# Designing a minibinder against a Saccharothrix helix-turn-helix protein

Target, a helix-turn-helix protein from Saccharothrix (possibly a single domain): MDYDLAAWRRLAKLAVDRRNHHGWSQADVAARGGVSLDTVQSIESARREKYWPRTLRRYERGMLWAPNSVEAVLEGRHATALEGDPPNRAGTPRPMVSDPVSTAQALKMLRAVRAAFGRPAFEAALAELRAELDAEGDEAHGASGLH

Starting design, a 93-residue minibinder: SLIELAAQALEYLDLAQNYNNLENQPRLSPAQRRRLRRLKRMKDQKAAEIGAVARNVIRSPEQIERLMRELEGFDVDDDVLDRFERILRRALR

Computed backbone of the complex, before any changes:
Amino acid sequence: MDYDLAAWRRLAKLAVDRRNHHGWSQADVAARGGVSLDTVQSIESARREKYWPRTLRRYERGMLWAPNSVEAVLEGRHATALEGDPPNRAGTPRPMVSDPVSTAQALKMLRAVRAAFGRPAFEAALAELRAELDAEGDEAHGASGLH
Amino acid sequence: SLIELAAQALEYLDLAQNYNNLENQPRLSPAQRRRLRRLKRMKDQKAAEIGAVARNVIRSPEQIERLMRELEGFDVDDDVLDRFERILRRALR
């Protein structure tokens, strides 16, 4: 999005004021939202003008702001405070277990590549892979014999 | 090929995120420290391999932008995405 530096500086001031009002450290905000300390510092210093949308959603969780509050402030409106309880811990238990790549994650990545490079290039790559696998299978069959 | 890029990218995201998850623990056993060093070597090697593959398949910054937009849906840290994007942009040169 095309927000100018003045908008980012306005967000930075609001963020610092809110954090100080609640007595939170930058580390508290980072931990609560699941963002890096560097991200919190970057926003509060207005040093970057581009963040991933999910980073802003996580930052808002750290600040106890409703989703899209950052964009509201950048557009000249107000952040919506989530006073009281944050959303409860019905969030995902993220186990430390290192799962192998799942079929679902593999499909998700293939869709990402198709979207980025276009269907014709993706289909050509699939056809090439299929031909390689078919040739390998034919060699195995011939070696095993057919009876 | 694009399928190789997809496979390498997915493996990199997994390795880099597992590295971050382990590194962020407050105390590591000697076995966990060995695993951390192994993960670092594996993810750094994968980063180099992705650079080579990407050089053959990426033609424009718009392709990178579209790919990175899709990768926001993966459950990985921002620094993992930022580093992956840098690998791709370097390959475009």

The site had two main parts. One was a largely nonpolar helical surface of the target, including M109, A112, V113, A116 and F117, which faced binder helices 1 and 3. The other combined target W52 with the basic R54 and R58, and met the end of binder helix 3, the following loop and helix 4.

All structures and binding effects described here were computed, and none is an experimental finding. Each trial was compared with the baseline, the best design up to that point.

## Trial 1

R66G, L67Y and L71I made the design far less likely to bind, by the model. Binder R66 had hydrogen-bonded to the backbone of target A116, while L67 and L71 covered the nonpolar surface from target M109 to A116. The variant could not be placed reliably, so its contacts offered no explanation.

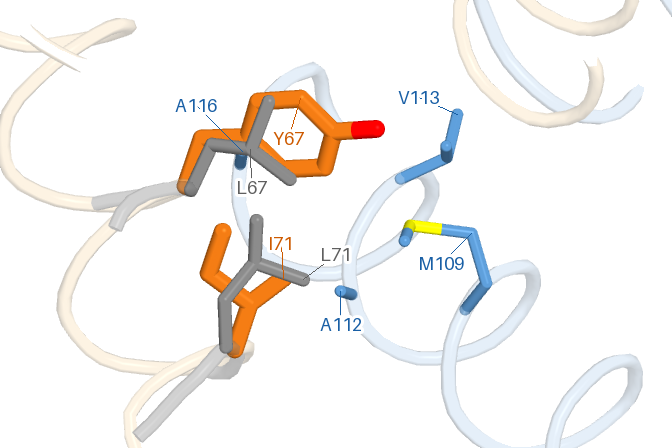
L67Y and L71I beside target M109, A112, V113 and A116, with old side chains gray, new ones orange and target residues blue. Each close-up shows one of several predicted models, with close polar atoms joined by dashes; the text goes by what most predictions agree on, which may be fewer bonds.

## Trial 2

With A6V, R35Y and L67F, predicted affinity was much lower. Binder F67 added target M109 to the leucine's contacts, V6 traded target V113 for M109, and Y35 found no lasting partner. The binder also moved, and its I3 left target F122 and L126. Enlarging two residues beside the same methionine may have caused crowding.

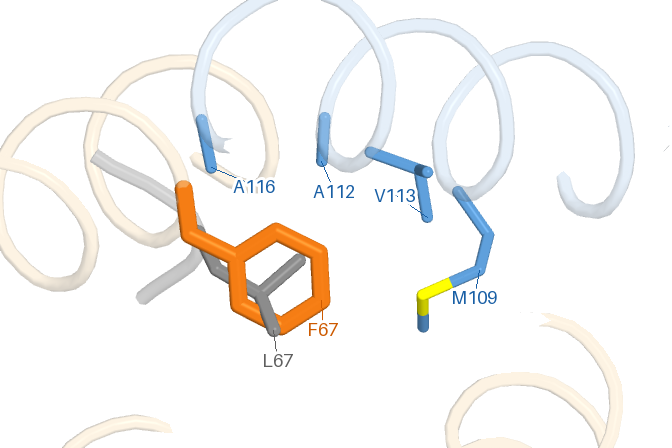
L67F with target M109, A112, V113 and A116.

## Trial 3

L71Y with E72L was predicted to destabilize the complex severely. Binder L71 had rested against target M109, and E72 against target W52 and P53. No dependable arrangement emerged. Tyrosine may have been too bulky at 71, though its effect was not tested alone.

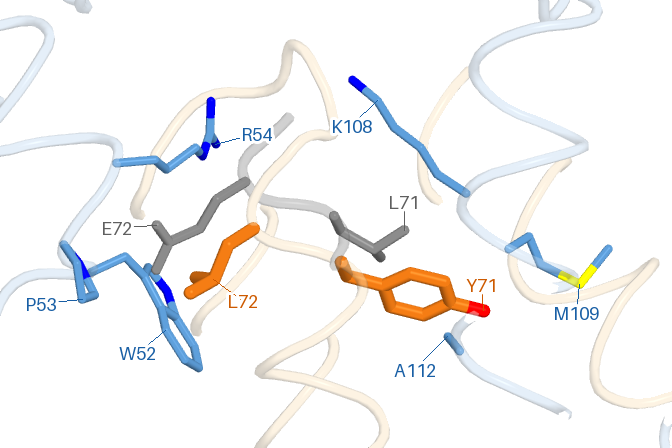
E72L and L71Y near target W52, P53, R54, K108, M109 and A112.

## Trial 4

The pair L2F and L67F underperformed in silico. Binder F2 kept the leucine's partners, target V113, F117 and A121, and F67 again reached target M109. However, binder I3 lost target F122 and L126, and A6 lost target V113. Two added rings may have disturbed the seating of helix 1, despite new hydrogen bonds elsewhere.

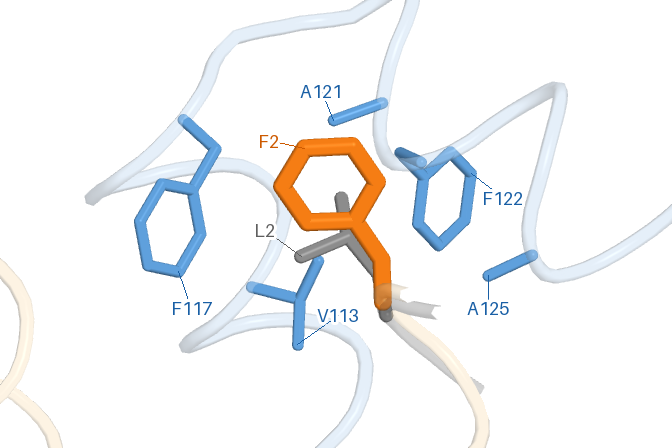
L2F among target V113, F117, A121, F122 and A125.

## Trial 5

Together, L5R, E70Q and E72D were expected to hurt binding badly. Binder L5 had touched target F117, E70 had lain over target A112 and A115, and E72 had met target W52 and P53. The new complex was too uncertain to interpret, although adding a charge at a nonpolar contact, as L5R did, is often costly.

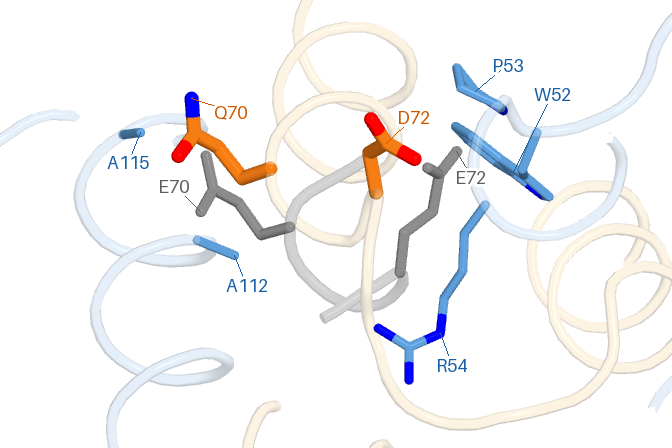
E72D and E70Q near target W52, P53, R54, A112 and A115.

## Trial 6

A6E and E70K gave a far lower predicted affinity, with no trustworthy binding geometry. Binder A6 had sat against target V113, where a glutamate would probably have to shed water without finding a countercharge. The charge reversal at binder position 70, over target A112 and A115, could also have contributed.

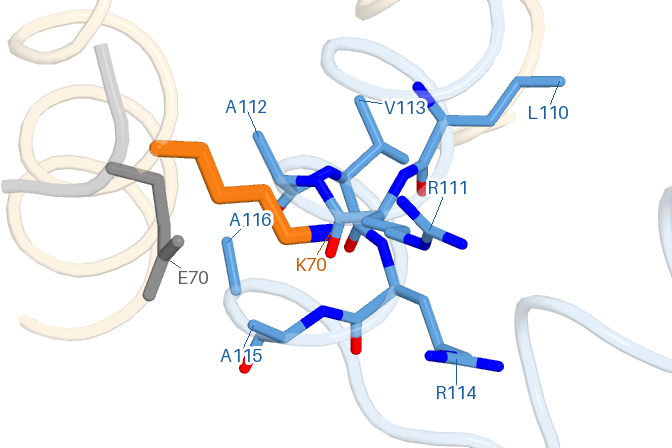
E70K, overlaid on the baseline pose, beside target residues L110 through A116.

## Trial 7

The variant carrying R66K and L81D underperformed by a wide margin in silico. Binder R66 had bonded to the backbone of target A116, and L81 had leaned on target R54. Aspartate might seem a natural partner for arginine, but it gives up leucine's nonpolar surface. The model settled on no clear complex, leaving the cause open.

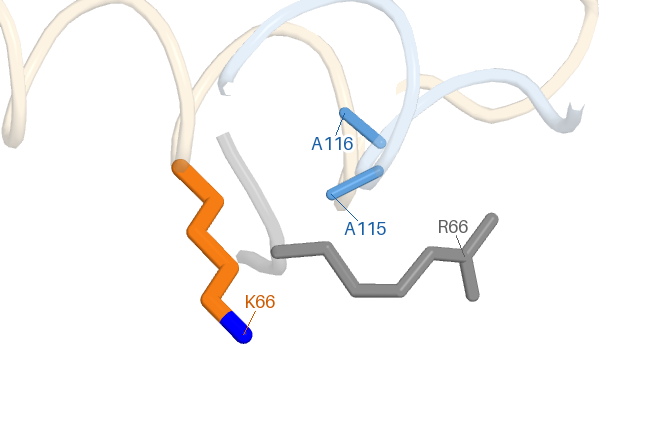
R66K, overlaid on the baseline pose, with target A115 and A116.

## Trial 8

After A9E and E85L, the model rated binding much less likely. Binder A9 had contacted target M109, and E85 had contacted target W52. No credible placement was found. As at position 6, a small nonpolar residue had become charged and may have been hard to bury, but the second substitution prevented a firm assignment.

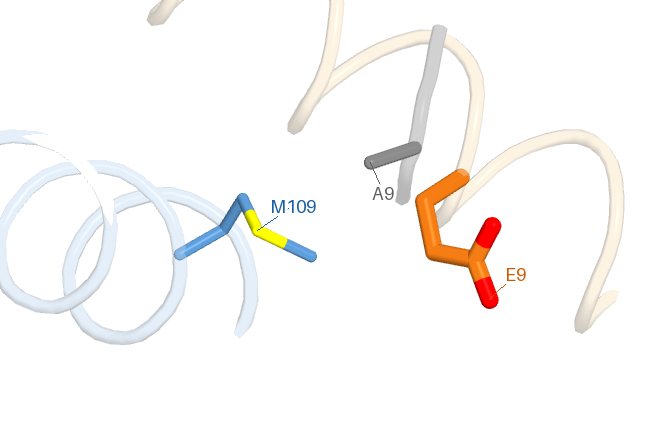
A9E, overlaid on the baseline pose, with target M109.

## Trial 9

A9G with D78Q was predicted to destabilize the complex. Binder D78 had formed a salt bridge with target R54 and a hydrogen bond with target T55; Q78 kept neither and only grazed target D38. Binder G9 retained little contact with target M109, and the binder changed position. Both the methyl group and the charge may have helped hold it in place.

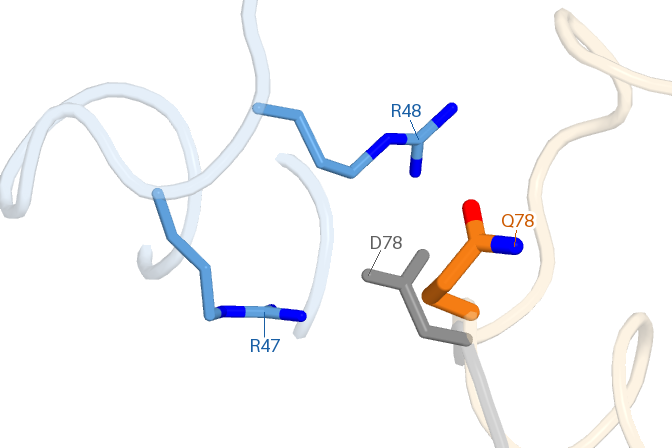
D78Q near target R47 and R48, with the old binder overlaid on the new pose.

## Trial 10

Predicted affinity was lower with Q63A and E72R. Binder A63 still touched target F117, but R72 lost the glutamate's contacts with target W52 and P53. The binder repositioned, and its M68 also left target W52. A positive side chain may have been unwelcome so near target R54.

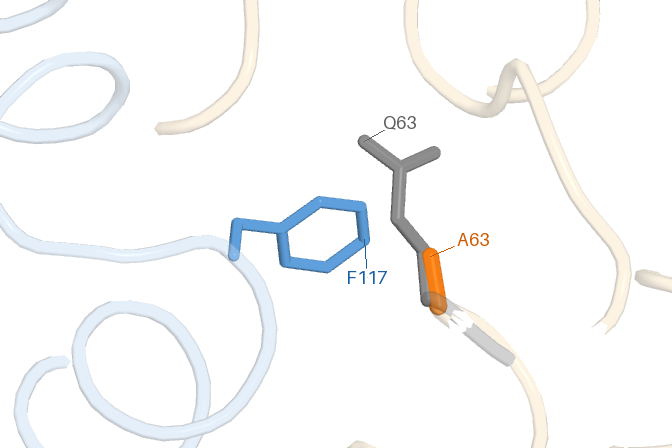
Q63A beside target F117, with the old binder overlaid on the new pose.

## Trial 11

L10A and G51A left predicted affinity about the same, so the baseline stayed. Binder L10 had touched target V101, Q105, A106 and M109, whereas alanine reached only M109. Binder position 51 stayed out of the interface. New contacts from binder I3 and A6 to target L110 may have compensated for the smaller side chain.

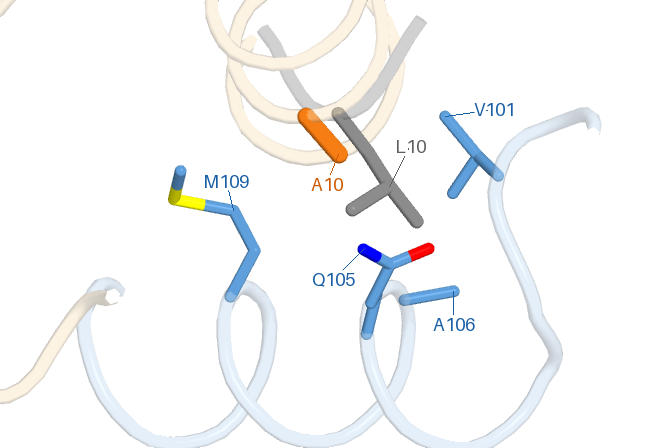
L10A with target V101, Q105, A106 and M109.

## Trial 12

The combination of L2F, L22F and E70Q was expected to hurt greatly. Binder L2 had met target V113, F117 and A121, L22 had only brushed target M96, and E70 had covered target A112 and A115. Without a reliable structure, none could be singled out.

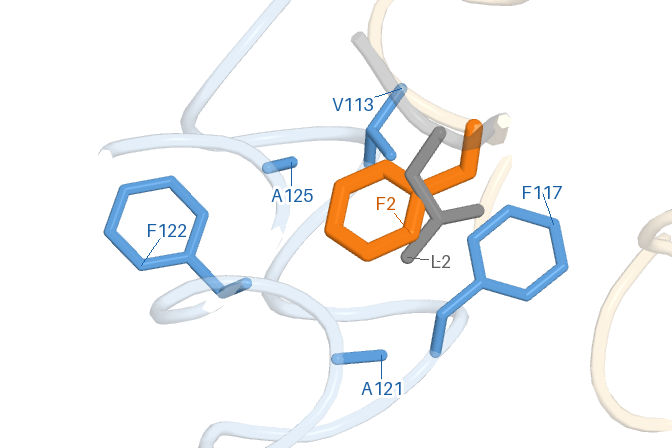
L2F beside target V113, F117, A121, F122 and A125.

## Trial 13

L71A and D75S made the design less likely to bind, by the model. Binder A71 no longer reached target M109, and S75 lacked the aspartate's salt bridges to target R58 and R94. Hydrogen bonds from binder V76 to target R54 and binder D82 to target W52 also disappeared. Either the lost nonpolar contact or the lost charge could explain the result.

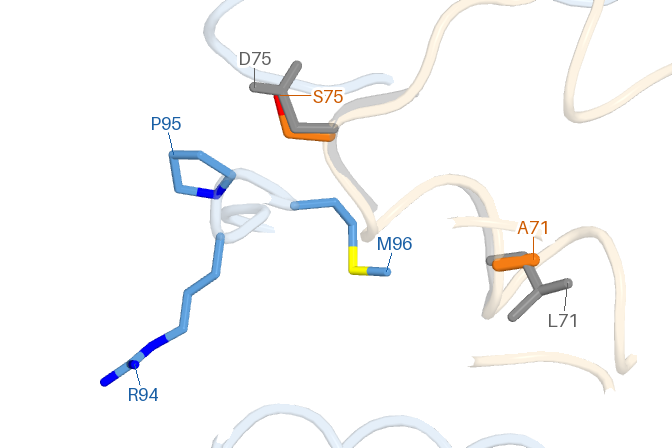
D75S and L71A with target R94, P95 and M96, the old binder overlaid on the new pose.

## Trial 14

With I3W and E72L, the design underperformed in silico. Binder W3 exchanged target F122 and L126 for L110 and L129, while binder A6 and L67 both lost target V113. Binder L72 kept target W52 and gained a backbone hydrogen bond to target R54. The large indole may therefore have been the problem, by prying the helices apart.

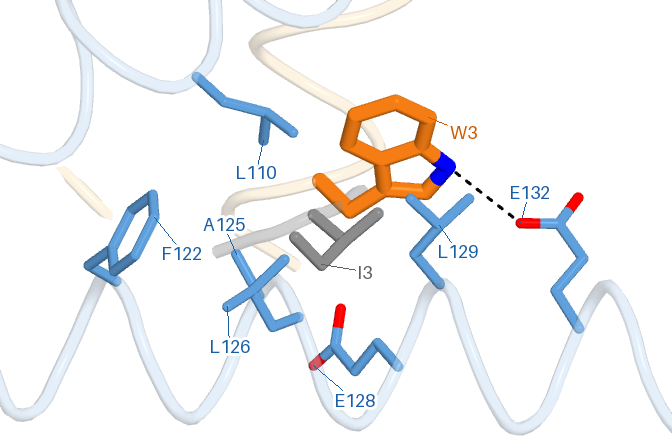
I3W among target L110, F122, A125, L126, E128, L129 and E132.

## Trial 15

N20R, E72Q and E85Q raised predicted affinity, and all three entered the baseline. Binder Q72 kept target W52, exchanged P53 for R54, and hydrogen-bonded with that arginine, including to its backbone. Unlike glutamate, glutamine can donate a side-chain hydrogen bond, which may have suited this spot. Binder Q85 stayed against target W52, and R20 had no consistent partner. The individual contributions were not separated.

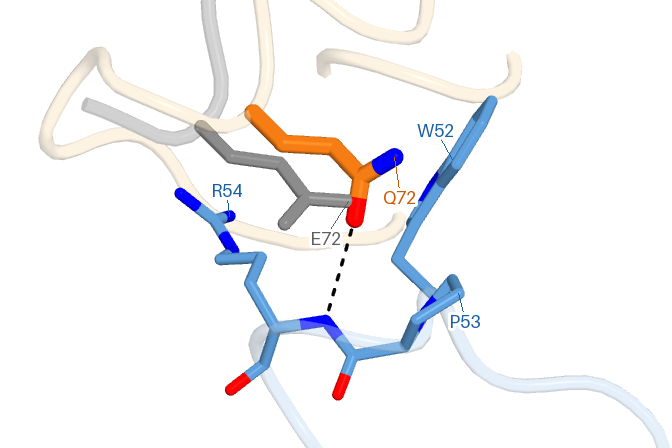
E72Q with target W52, P53 and R54.

## Trial 16

D14N with G73D was predicted to stabilize the complex further, and both were carried forward. Binder D73 kept the glycine's backbone bond to target K108 and added a salt bridge to target R54 and a backbone bond to target R58. N14 made only glancing contacts, while binder R20 now paired with target D38. An acid in this basic patch plausibly helped offset the backbone bonds to target R54 lost by binder Q72, F74 and V76.

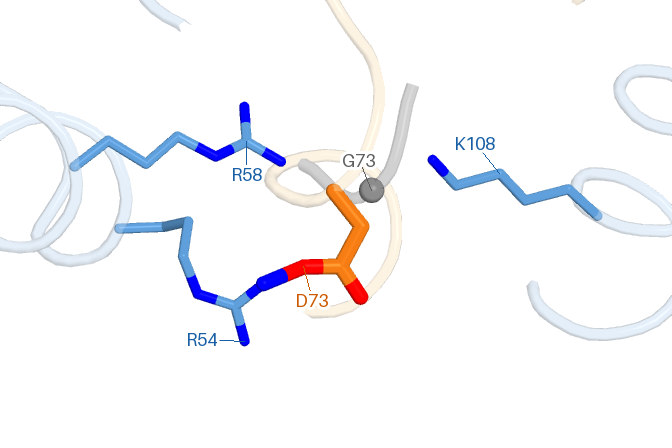
G73D among target R54, R58 and K108.

## Trial 17

Predicted affinity fell sharply with I58A, D75I and D79S. Binder A58 scarcely reached target F117, I75 lost the salt bridge to target R58, and S79 lost the one to target R48. The design thus gave up a nonpolar contact and two charge pairs at once, which probably weakened both parts of the site.

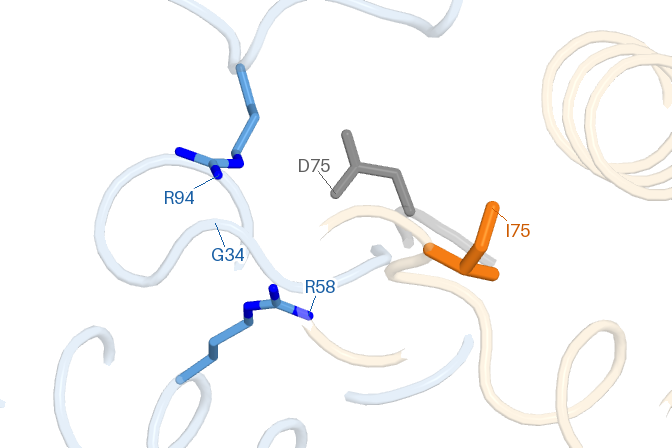
D75I near target G34, R58 and R94.

## Trial 18

N18Q and E70Q were expected to hurt binding. Binder N18 had touched target V97 and hydrogen-bonded to the backbone of target S98; the longer glutamine did neither. Binder Q70 still covered target A112 and A115. Binder D73 lost its salt bridge to target R54, although three neighbors regained backbone bonds to that arginine. These mixed changes did not identify a single cause.

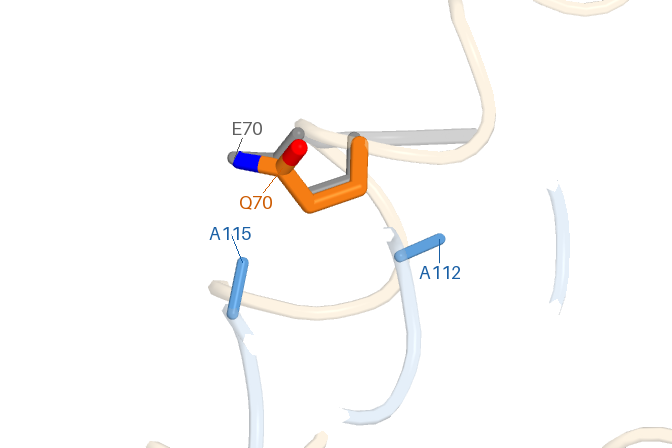
E70Q with target A112 and A115.

## Trial 19

The design with L67F and L71V outperformed the baseline in silico and replaced it. Binder F67 spanned target M109, A112, V113 and A116, while V71 kept its contact with target M109. Binder D73 gained salt bridges to target R58 and K108. L67F had appeared in two underperforming variants, so context probably mattered: the smaller valine, one helical turn away, may have made room for the ring, though the baseline had also changed.

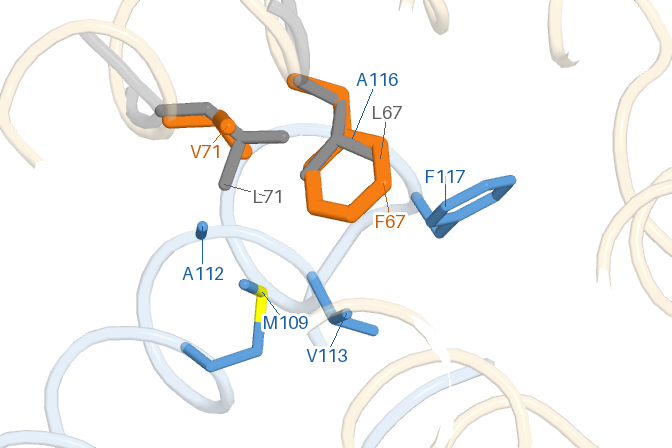
L67F and L71V with target M109, A112, V113, A116 and F117.

## The final design

The best design overall came from trial 19: SLIELAAQALEYLNLAQNYRNLENQPRLSPAQRRRLRRLKRMKDQKAAEIGAVARNVIRSPEQIERFMREVQDFDVDDDVLDRFQRILRRALR

It carried D14N, N20R, L67F, L71V, E72Q, G73D and E85Q. Its predicted affinity was much higher than that of the starting design, and its interface was modelled with confidence.

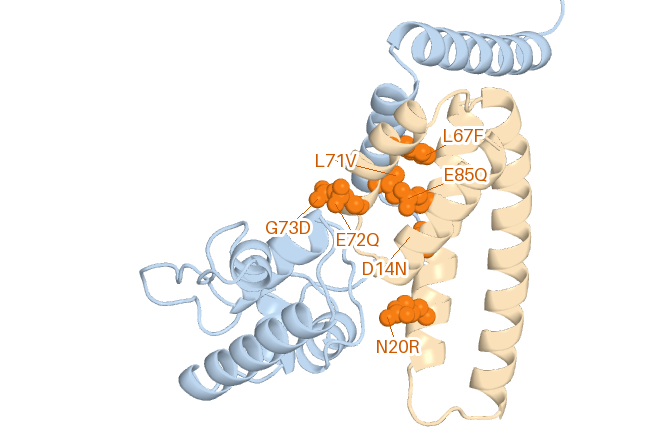
The final complex, with the target pale blue, the binder pale orange and side chains that differ from the start as orange spheres.

## What this target wants from a binder

The predictions favored closely fitted nonpolar side chains along target M109 to F117 and the neighboring F122 to L126. Binder L2, I3, L5, A9, I58, F67 and V71 supplied these, with R66 bonding to the backbone of target A116. Phenylalanine at 67 was favored when paired with valine at 71, and L10 appeared to tolerate shortening.

Around target R48, R54, R58 and K108, the predictions favored an acidic binder surface, with D73, D75, D79 and D82 forming salt bridges. Binder D78 hydrogen-bonded to target T55, and R20 paired with target D38. Against target W52, the preferred design placed nonpolar M68 and L81 and neutral Q72 and Q85.

The predictions disfavored variants with large rings at binder positions 2, 3 or 71, charges at 5, 6, 9 or 81, arginine at 72, or replacements of R66, E70, D75 or D78. Every substitution was tested alongside others, so these preferences remain inferences about combinations.